Side-chain chemistry at the interface of a minibinder and an integron-associated effector binding protein

A phenylalanine on a loop, followed closely by acidic residues, is the landmark of the site considered here. The target is an integron-associated effector binding protein from the Terrabacteria group, possibly a single domain of it, and the binder is a helical protein of 75 residues. All structures and binding effects described here are predicted by computation, not measured.

Target sequence: MEFKINPYIGAGRVLLGMTPNEVQEALGAYPKKKFRKFKDDDFETDSYEWCYVYYKEPGICEAIEFHAPSSVTFNEQNLLGRPYAEVRDILKQYDDTLQFEESGLTSIRFGFGLYAPFAGDEPSEPVEGVIVFEKGYYD

Starting binder: MRLRSIKRVLSRVLWLARTLRKGGSVEDLKELLKQAVEDEEFEELIELVEEAEEIEDEGELAEMISRYAERIASQ

Predicted structure:
């Protein structure tokens, strides 16, 4: 399934602001499981074949974290499974305000981030996750 | 010893706490670390978990974990 990032709106058929039932309909699937990442979470996270979906009060999607096996694109560029350094260098051409960390990067300008567990030490290792988040997520 | 596996687990713990939770509570970070170490049975990290229990500031704990991960990755 292909997920084209639309900054601060969603990716493919899944949109920020959707309820769990709306995400289910958009993906045509039930979540494989539900869990809380933190003990004090008010809402369970839904785990799908392609992504984790995170919800906030009153039960709407605030962020979507894509993982293999999914095809996630930004500006026609595949993000998942490619060498982190390669994707990083491409993204620098579109956003000169990228925020870098040991485990990846975040583009506030375009509302997504990359998870690459070896980004700091072995930047040739692949991007393993892409998070698409709502406006104001880090405020 | 699986240094690479340890690095991956610590990176994921930090990702969950810092990026996804937006700097969640120190107690959340402690619980994530403890659970990850127990699930993976990383005996090498028992002292790290014990040190983590004494830290009351989330940012300080995240930095300690990050420095540990960086140190083992450079080995």
């Amino acid at each position: 399934m292909e997920f084209k990032i639309n900054p601060y709106i969603g990716a493919g058929r899944v949109l920020l602001g959707m309820t769990p039932n709306e995400v289910q309909e958009a993906l045509g699937a039930y979540p494989k499981k539900k869990f809380r990442k933190f003990k004090d979470d008010d809402f369970e996270t839904d785990s799908y074949e392609w992504c984790y979906v995170y919800y906030k009060e009153p039960g709407i999607c605030e962020a979507i974290e894509f993982h293999a096996p999914s095809s996630v694109t930004f500006n026609e560029q595949n993000l998942l499974g490619r060498p982190y350094a390669e994707v990083r260098d491409i993204l620098k051409q579109y956003d000169d305000t990228l925020q870098f960390e040991e485990s990846g990067l975040t583009s506030i300008r375009f509302g997504f981030g990359l998870y690459a567990p070896f980004a700091g030490d072995e930047p040739s290792e692949p991007v393993e996750g892409v998070i698409v988040f709502e406006k104001g997520y880090y405020d | 010893m699986r240094l690479r596996s340890i690095k991956r687990v610590l990176s994921r713990v930090l990702w969950l706490a810092r990026t996804l939770r937006k700097g969640g509570s120190v107690e959340d970070l402690k619980e994530l670390l403890k659970q990850a170490v127990e699930d993976e049975e990383f005996e090498e990290l028992i002292e790290l978990v014990e040190e983590a229990e004494e830290i009351e500031d989330e940012g300080e704990l995240a930095e300690m974990i990050s420095r540990y991960a960086e140190r083992i990755a450079s080995q």

The binder's first helix runs from that landmark, target Phe118, across strands bearing Tyr115, Glu65 and Ile131, to a loop containing Lys37 and Phe38, which its second helix also touches. Each candidate alters the binder and is compared with the incumbent, the best design so far.

The first candidate is Lys7Arg/Leu16Arg/Met64Leu. In the first helix, Lys7 lies against target Phe118 and pairs with Asp121, while Leu16 touches target Lys37; Met64, in the fourth helix, has no lasting partner. The combination is predicted to be neutral and is set aside. Arg7 reproduces the lysine's contacts, and Leu64 stays off the interface. Arg16 forms a salt bridge to target Glu65 as binder Arg12 loses its own, so one interaction may simply replace another.

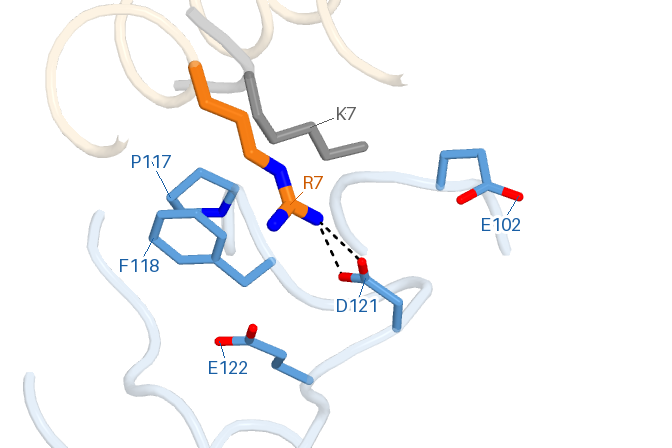
Lys7Arg near target Phe118, Asp121 and Glu122, with the old side chain gray, the new one orange and target residues blue. Throughout, dashed lines are the polar contacts of just the one model drawn; the discussion ignores those that don't recur across predictions.

In Arg18Ala/Glu70Arg, the first-helix arginine only grazes target Glu101, and the fourth-helix glutamate sits near the like-charged Glu102 of the target. Predicted affinity is essentially unchanged. Ala18 brushes target Tyr138, and Arg70 scarcely reaches Glu102 and Asp121. Reversing the charge probably achieves little because no firm ion pair follows.

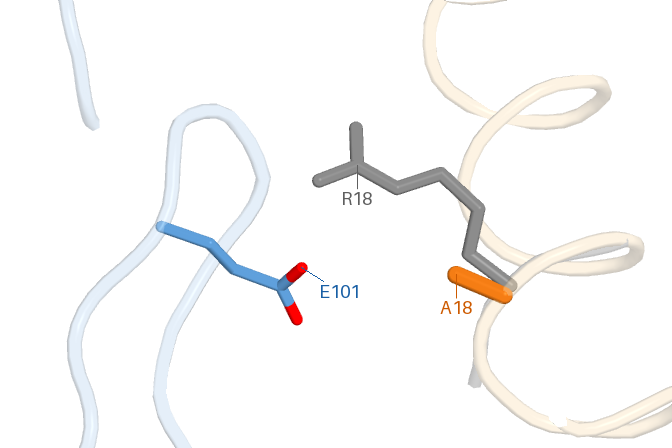
Arg18Ala beside target Glu101.

Arg21Ile alters the end of the first helix, where the arginine rests on target Phe38 and forms a salt bridge with Asp40. This candidate is a better predicted binder and becomes the incumbent. Ile21 keeps the Phe38 contact without the salt bridge, and binder Arg18 now engages target Glu101 and Thr106. A nonpolar neighbor may suit the aromatic ring better, since an exposed ion pair often barely repays the cost of displacing water.

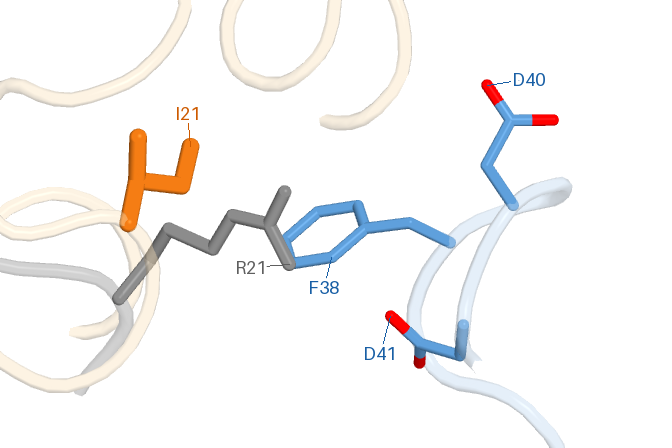
Arg21Ile with target Phe38, Asp40 and Asp41.

Thr19Ile replaces a first-helix residue whose backbone hydrogen-bonds to target Tyr137. The change is predicted to be neutral and is not retained. Ile19 preserves that bond, which needs no particular side chain, and adds contact with target Ile131, apparently too little to matter in this setting.

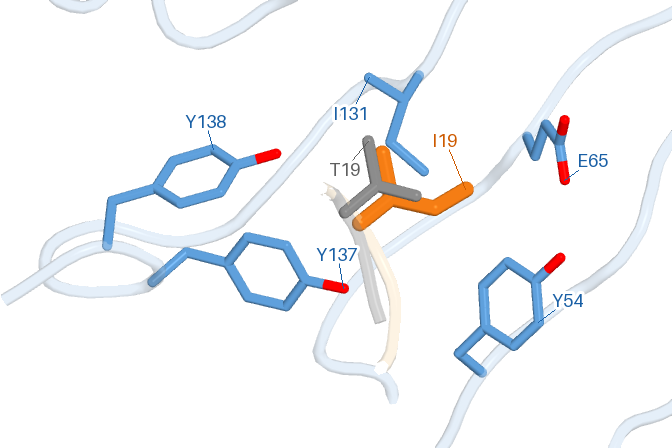
Thr19Ile among target Ile131, Tyr137 and Tyr138.

Next comes Lys7Arg/Arg18Lys/Leu20Ile. Lys7 still meets target Phe118 and Asp121, Arg18 meets Glu101 and Thr106, and Leu20 nestles among Lys37, Phe38 and Tyr54. The candidate is neither a better nor a poorer predicted binder, so the incumbent stands. Arg7 gains a salt bridge to target Glu122 and Lys18 one to Glu101, but Ile20 loses Phe38. These conservative exchanges may offset one another, or each may matter little.

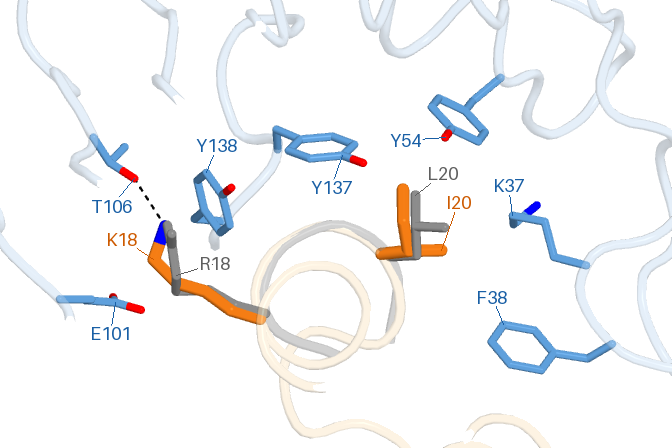
Arg18Lys and Leu20Ile with target Glu101, Thr106, Lys37, Phe38 and Tyr54.

Arg8Asn concerns a first-helix arginine that lies along target Pro117 and Phe118 and pairs with Glu128. Predicted affinity decreases sharply, and the change is rejected. Asn8 retains only Pro117. Arginine offers both a long stem to cover a ring and a charged tip to meet a carboxylate, and the short, neutral asparagine presumably fails in both roles.

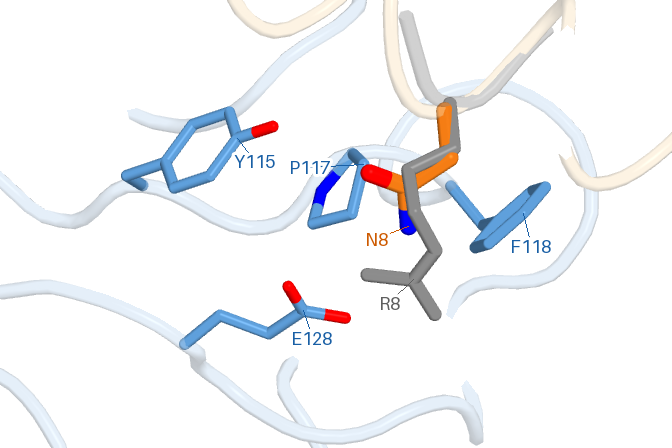
Arg8Asn near target Pro117, Phe118 and Glu128.

Lys7Arg/Trp15Phe combines the change beside target Phe118 and Asp121 with one in the middle of the first helix. There Trp15 hydrogen-bonds to target Glu65 and covers Gly113, Leu114, Tyr115 and Ile131. The pair is predicted to be beneficial, and both changes are carried forward. Arg7 again adds target Glu122, while Phe15 sits against Glu65, Tyr115 and Ile131 without the hydrogen bond. The smaller ring may fit the strands more comfortably. Lys7Arg has so far appeared only in neutral candidates, which points toward Phe15 without isolating it.

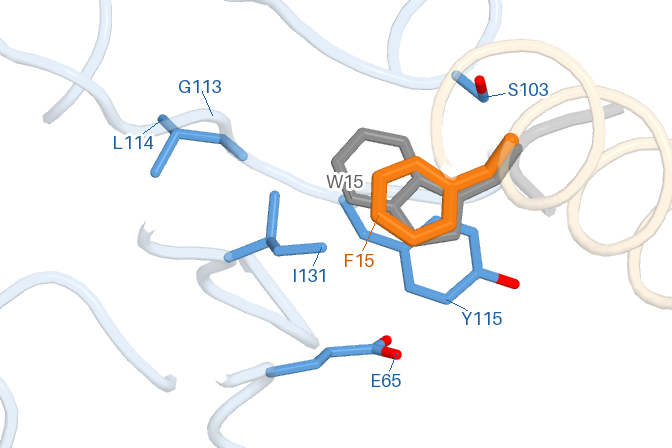
Trp15Phe over target Glu65, Leu114, Tyr115 and Ile131.

Leu20Ala/Ala73Lys changes the leucine lodged among target Lys37, Phe38 and Tyr54, and a fourth-helix alanine just within reach of target Asp121. The result is a much poorer predicted binder, which is discarded. Ala20 no longer reaches Tyr54, although Lys73 gains a salt bridge to Asp121. Lost nonpolar packing seems the likelier cause, as the earlier candidate with a bulky Ile20 held its ground, but the lysine cannot be excluded.

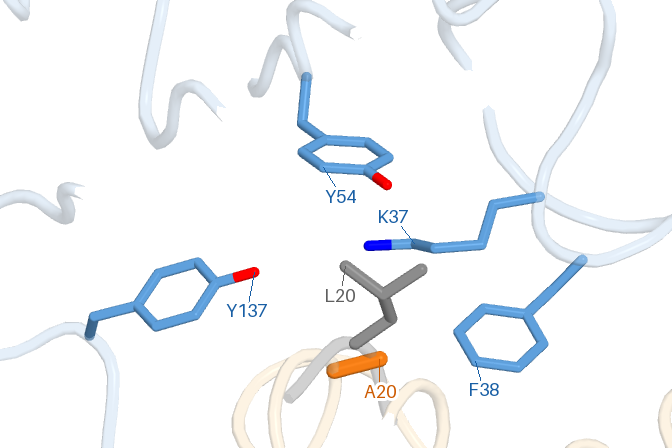
Leu20Ala with target Lys37, Phe38 and Tyr54.

In Arg4Gln/Glu31Lys, the arginine near the start of the first helix touches target Phe118 and pairs with Glu122 and Glu125. The second-helix glutamate lies against target Lys39 and hydrogen-bonds to its backbone. Together the changes are predicted to be strongly deleterious and are dropped. Gln4 keeps Phe118 but forms no salt bridges, and Lys31 leaves Lys39 for Phe38 and Asp40. Either lost anchor could be responsible, and the new ion pair with Asp40 evidently does not compensate.

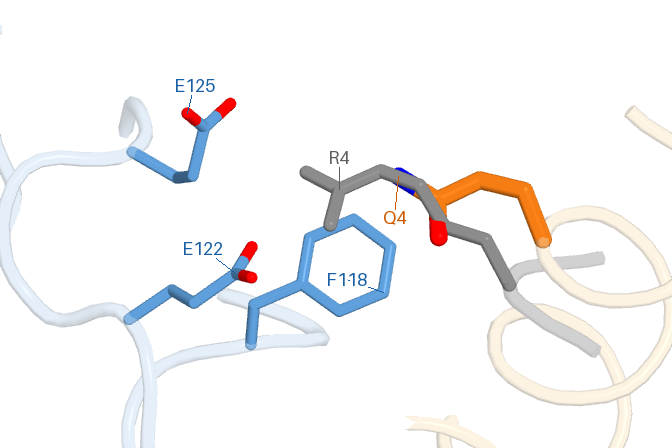
Arg4Gln near target Phe118, Glu122 and Glu125.

Phe15Trp/Leu61Ile restores tryptophan where the phenylalanine touches target Glu65, Tyr115 and Ile131, and alters a fourth-helix leucine away from the interface. Predicted affinity decreases, so the incumbent remains. Trp15 trades Glu65 for Leu114, and Ile61 makes no persistent target contact. This strengthens the case for the smaller ring, although Ile61 might act through the binder's own packing.

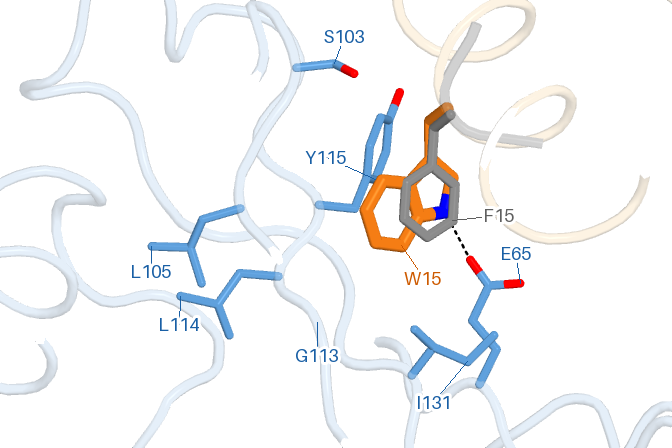
Phe15Trp with target Glu65, Leu114, Tyr115 and Ile131.

Arg4Val/Phe15Lys/Arg18Val spans the first helix. Arg4 holds target Phe118, Glu122 and Glu125, Phe15 covers Glu65, Tyr115 and Ile131, and Arg18 engages Glu101 and Ser103. The candidate is a far poorer predicted binder and is rejected. It has no reliably placed complex from which to read contacts. Removing basic side chains near carboxylates while putting a charge on a largely nonpolar patch is plausibly costly, but the blame cannot be divided.

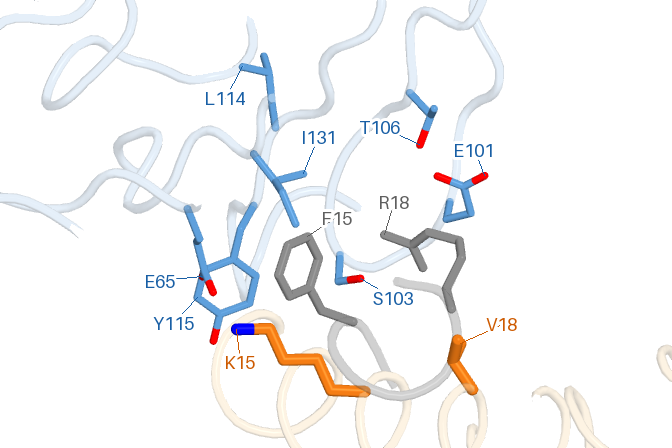
Phe15Lys and Arg18Val near target Tyr115, Ile131 and Glu101, with the variant laid onto the earlier design's pose.

Ser11Tyr/Lys22Met involves a first-helix serine that touches target Pro117 and hydrogen-bonds to its backbone. Lys22, in the loop after that helix, pairs with target Glu62 and rests on Tyr137. Predicted affinity decreases greatly, and neither change is kept. Here too the binding arrangement is uncertain. Tyrosine may be too large for the close approach to Pro117, though the loss of the lysine's charge could also contribute.

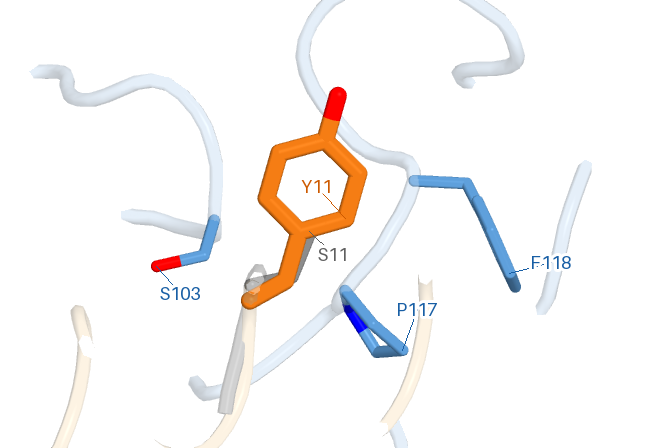
Ser11Tyr beside target Ser103, Pro117 and Phe118.

Gly24Met adds a side chain at a loop position that has no regular contact with the target. It is predicted to be deleterious and is not adopted. Met24 reaches target Phe38, but binder Phe15 loses Glu65, and Thr19 loses Ile131 and moves its backbone bond from Tyr137 to Tyr138. In this incumbent, the new contact may come at the price of reseating the helix.

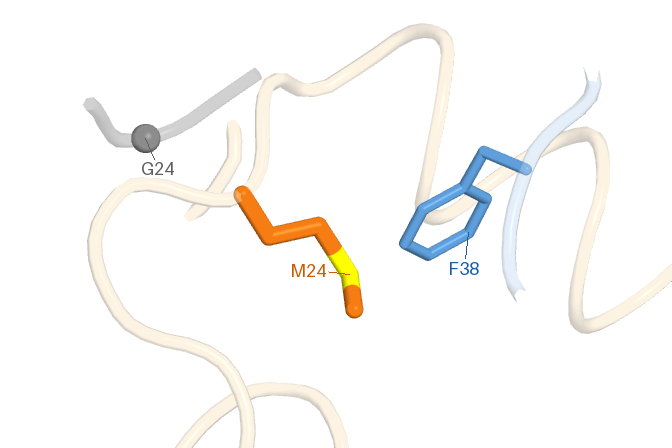
Gly24Met beside target Phe38, with the old binder laid onto the new pose.

Ser11Ala/Ile21Phe/Gly23Pro changes the serine bonded to the backbone of target Pro117, the isoleucine on target Phe38, and a loop glycine with no stable partner. Predicted affinity increases, and all three changes enter the incumbent. Ala11 stays against Pro117 without a hydrogen bond, Phe21 spreads across Lys37, Phe38 and Tyr54, and Pro23 touches Phe38. Binder Thr19 meanwhile moves from target Ile131 to Glu101. Broader aromatic packing and a stiffer loop are reasonable explanations, though no single change can be credited.

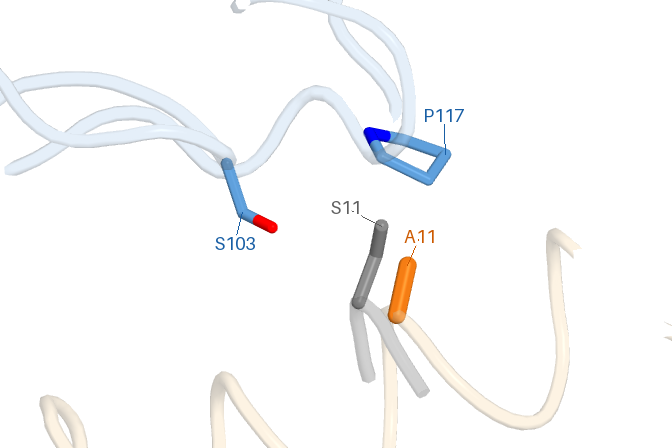
Ser11Ala with target Ser103 and Pro117.

Arg8Leu/Glu31Ser revisits the arginine on target Pro117, Phe118 and Glu128, along with the glutamate that now touches target Phe38 and bonds to the Lys39 backbone. This is a poorer predicted binder, and the incumbent is unchanged. Leu8 keeps both ring contacts but cannot pair with Glu128, and Ser31 disengages. The loss is milder than with Asn8, consistent with packing and charge both mattering at position 8, although the background and accompanying change differ.

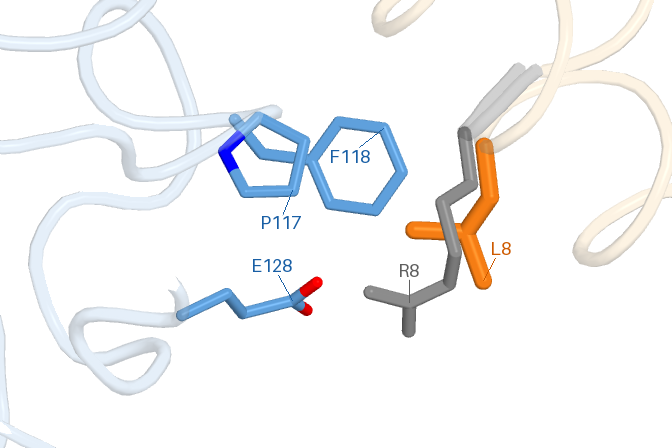
Arg8Leu near target Pro117, Phe118 and Glu128.

In Arg4Thr/Arg12Tyr/Leu32Ala, Arg4 starts out on target Phe118, Glu122 and Glu125, Arg12 pairs with Glu65 and lies on Tyr115, and the second-helix Leu32 touches Phe38. The set is predicted to be highly deleterious and is discarded. The binder shifts position, with Thr4 hardly meeting Phe118, Tyr12 hydrogen-bonding to Lys37 and Glu65, and Ala32 still on Phe38. Neutral hydrogen bonds seem a poor substitute for the lost salt bridges, though the shift complicates attribution.

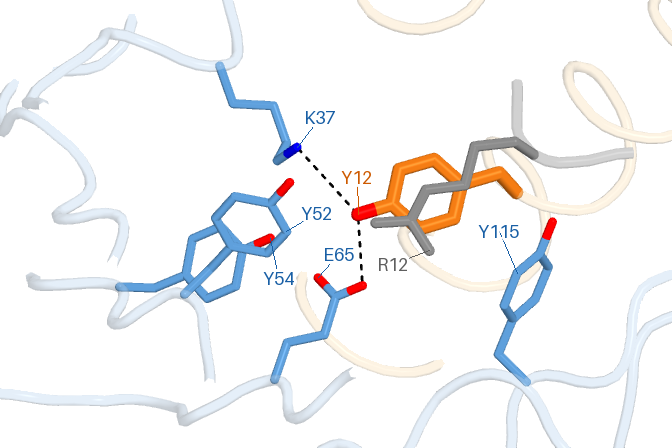
Arg12Tyr among target Lys37, Glu65 and Tyr115.

Thr19Ile/Gly24Met joins two changes previously tried singly. Thr19 now hydrogen-bonds to target Glu101 and, through its backbone, to Tyr138, while Gly24 still lacks a partner. Predicted affinity increases, and both are retained. Ile19 keeps the backbone bond and lies against target Glu101 and Gly104, rather than Ile131 as before. Met24 meets Phe38 as binder Pro23 leaves it. Since these changes were earlier neutral and deleterious, respectively, the gain probably depends on their pairing or on the intervening changes, including Phe21 and Pro23.

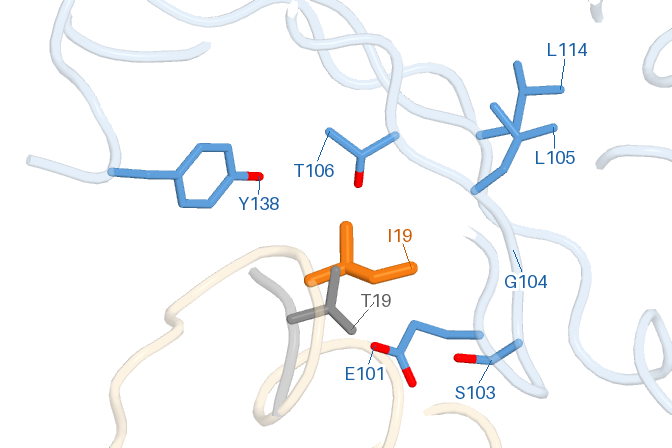
Thr19Ile with target Glu101, Gly104 and Tyr138.

This incumbent is the best design overall, a far better predicted binder than the start, with a confidently modelled interface. Relative to the start it carries Lys7Arg/Ser11Ala/Trp15Phe/Thr19Ile/Arg21Phe/Gly23Pro/Gly24Met.

Final binder: MRLRSIRRVLARVLFLARILFKPMSVEDLKELLKQAVEDEEFEELIELVEEAEEIEDEGELAEMISRYAERIASQ

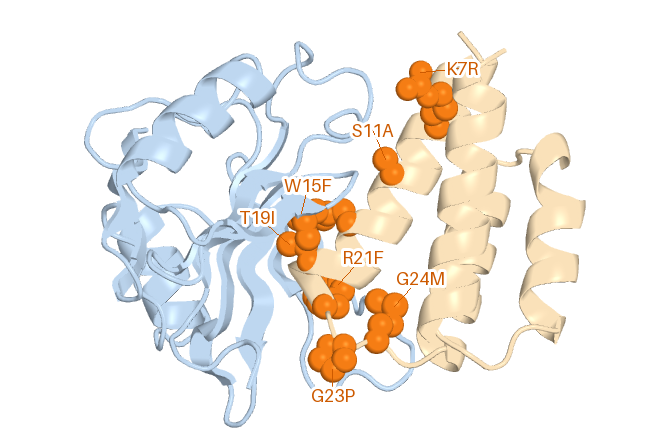
The final complex, with the target pale blue, the binder pale orange and side chains that differ from the start as orange spheres.

The predictions favor a helix that is basic at one end and largely nonpolar at the other. Binder arginines at 4, 7 and 8 surround target Phe118 and pair with Asp121, Glu122, Glu125 and Glu128, while Arg12 pairs with Glu65. The evidence is most direct for Arg8, and every candidate lacking Arg4 is a much poorer predicted binder, though always with other changes. Binder position 11 appears to need a small residue against target Pro117, and position 15 a phenylalanine, in preference to tryptophan, on Tyr115.

At the other end, the predictions favor bulky nonpolar residues at binder positions 20 and 21, around target Tyr54 and Phe38, with Glu31 kept at the Lys39 backbone. Ile19 and Met24 are favored only together in the final context. The changes to avoid, on the same computed evidence, are neutralizing the arginines at 4, 8 and 12, enlarging position 11, placing a charge at 15 and shrinking position 20. New salt bridges at the edge of the site are not expected to make up for those losses.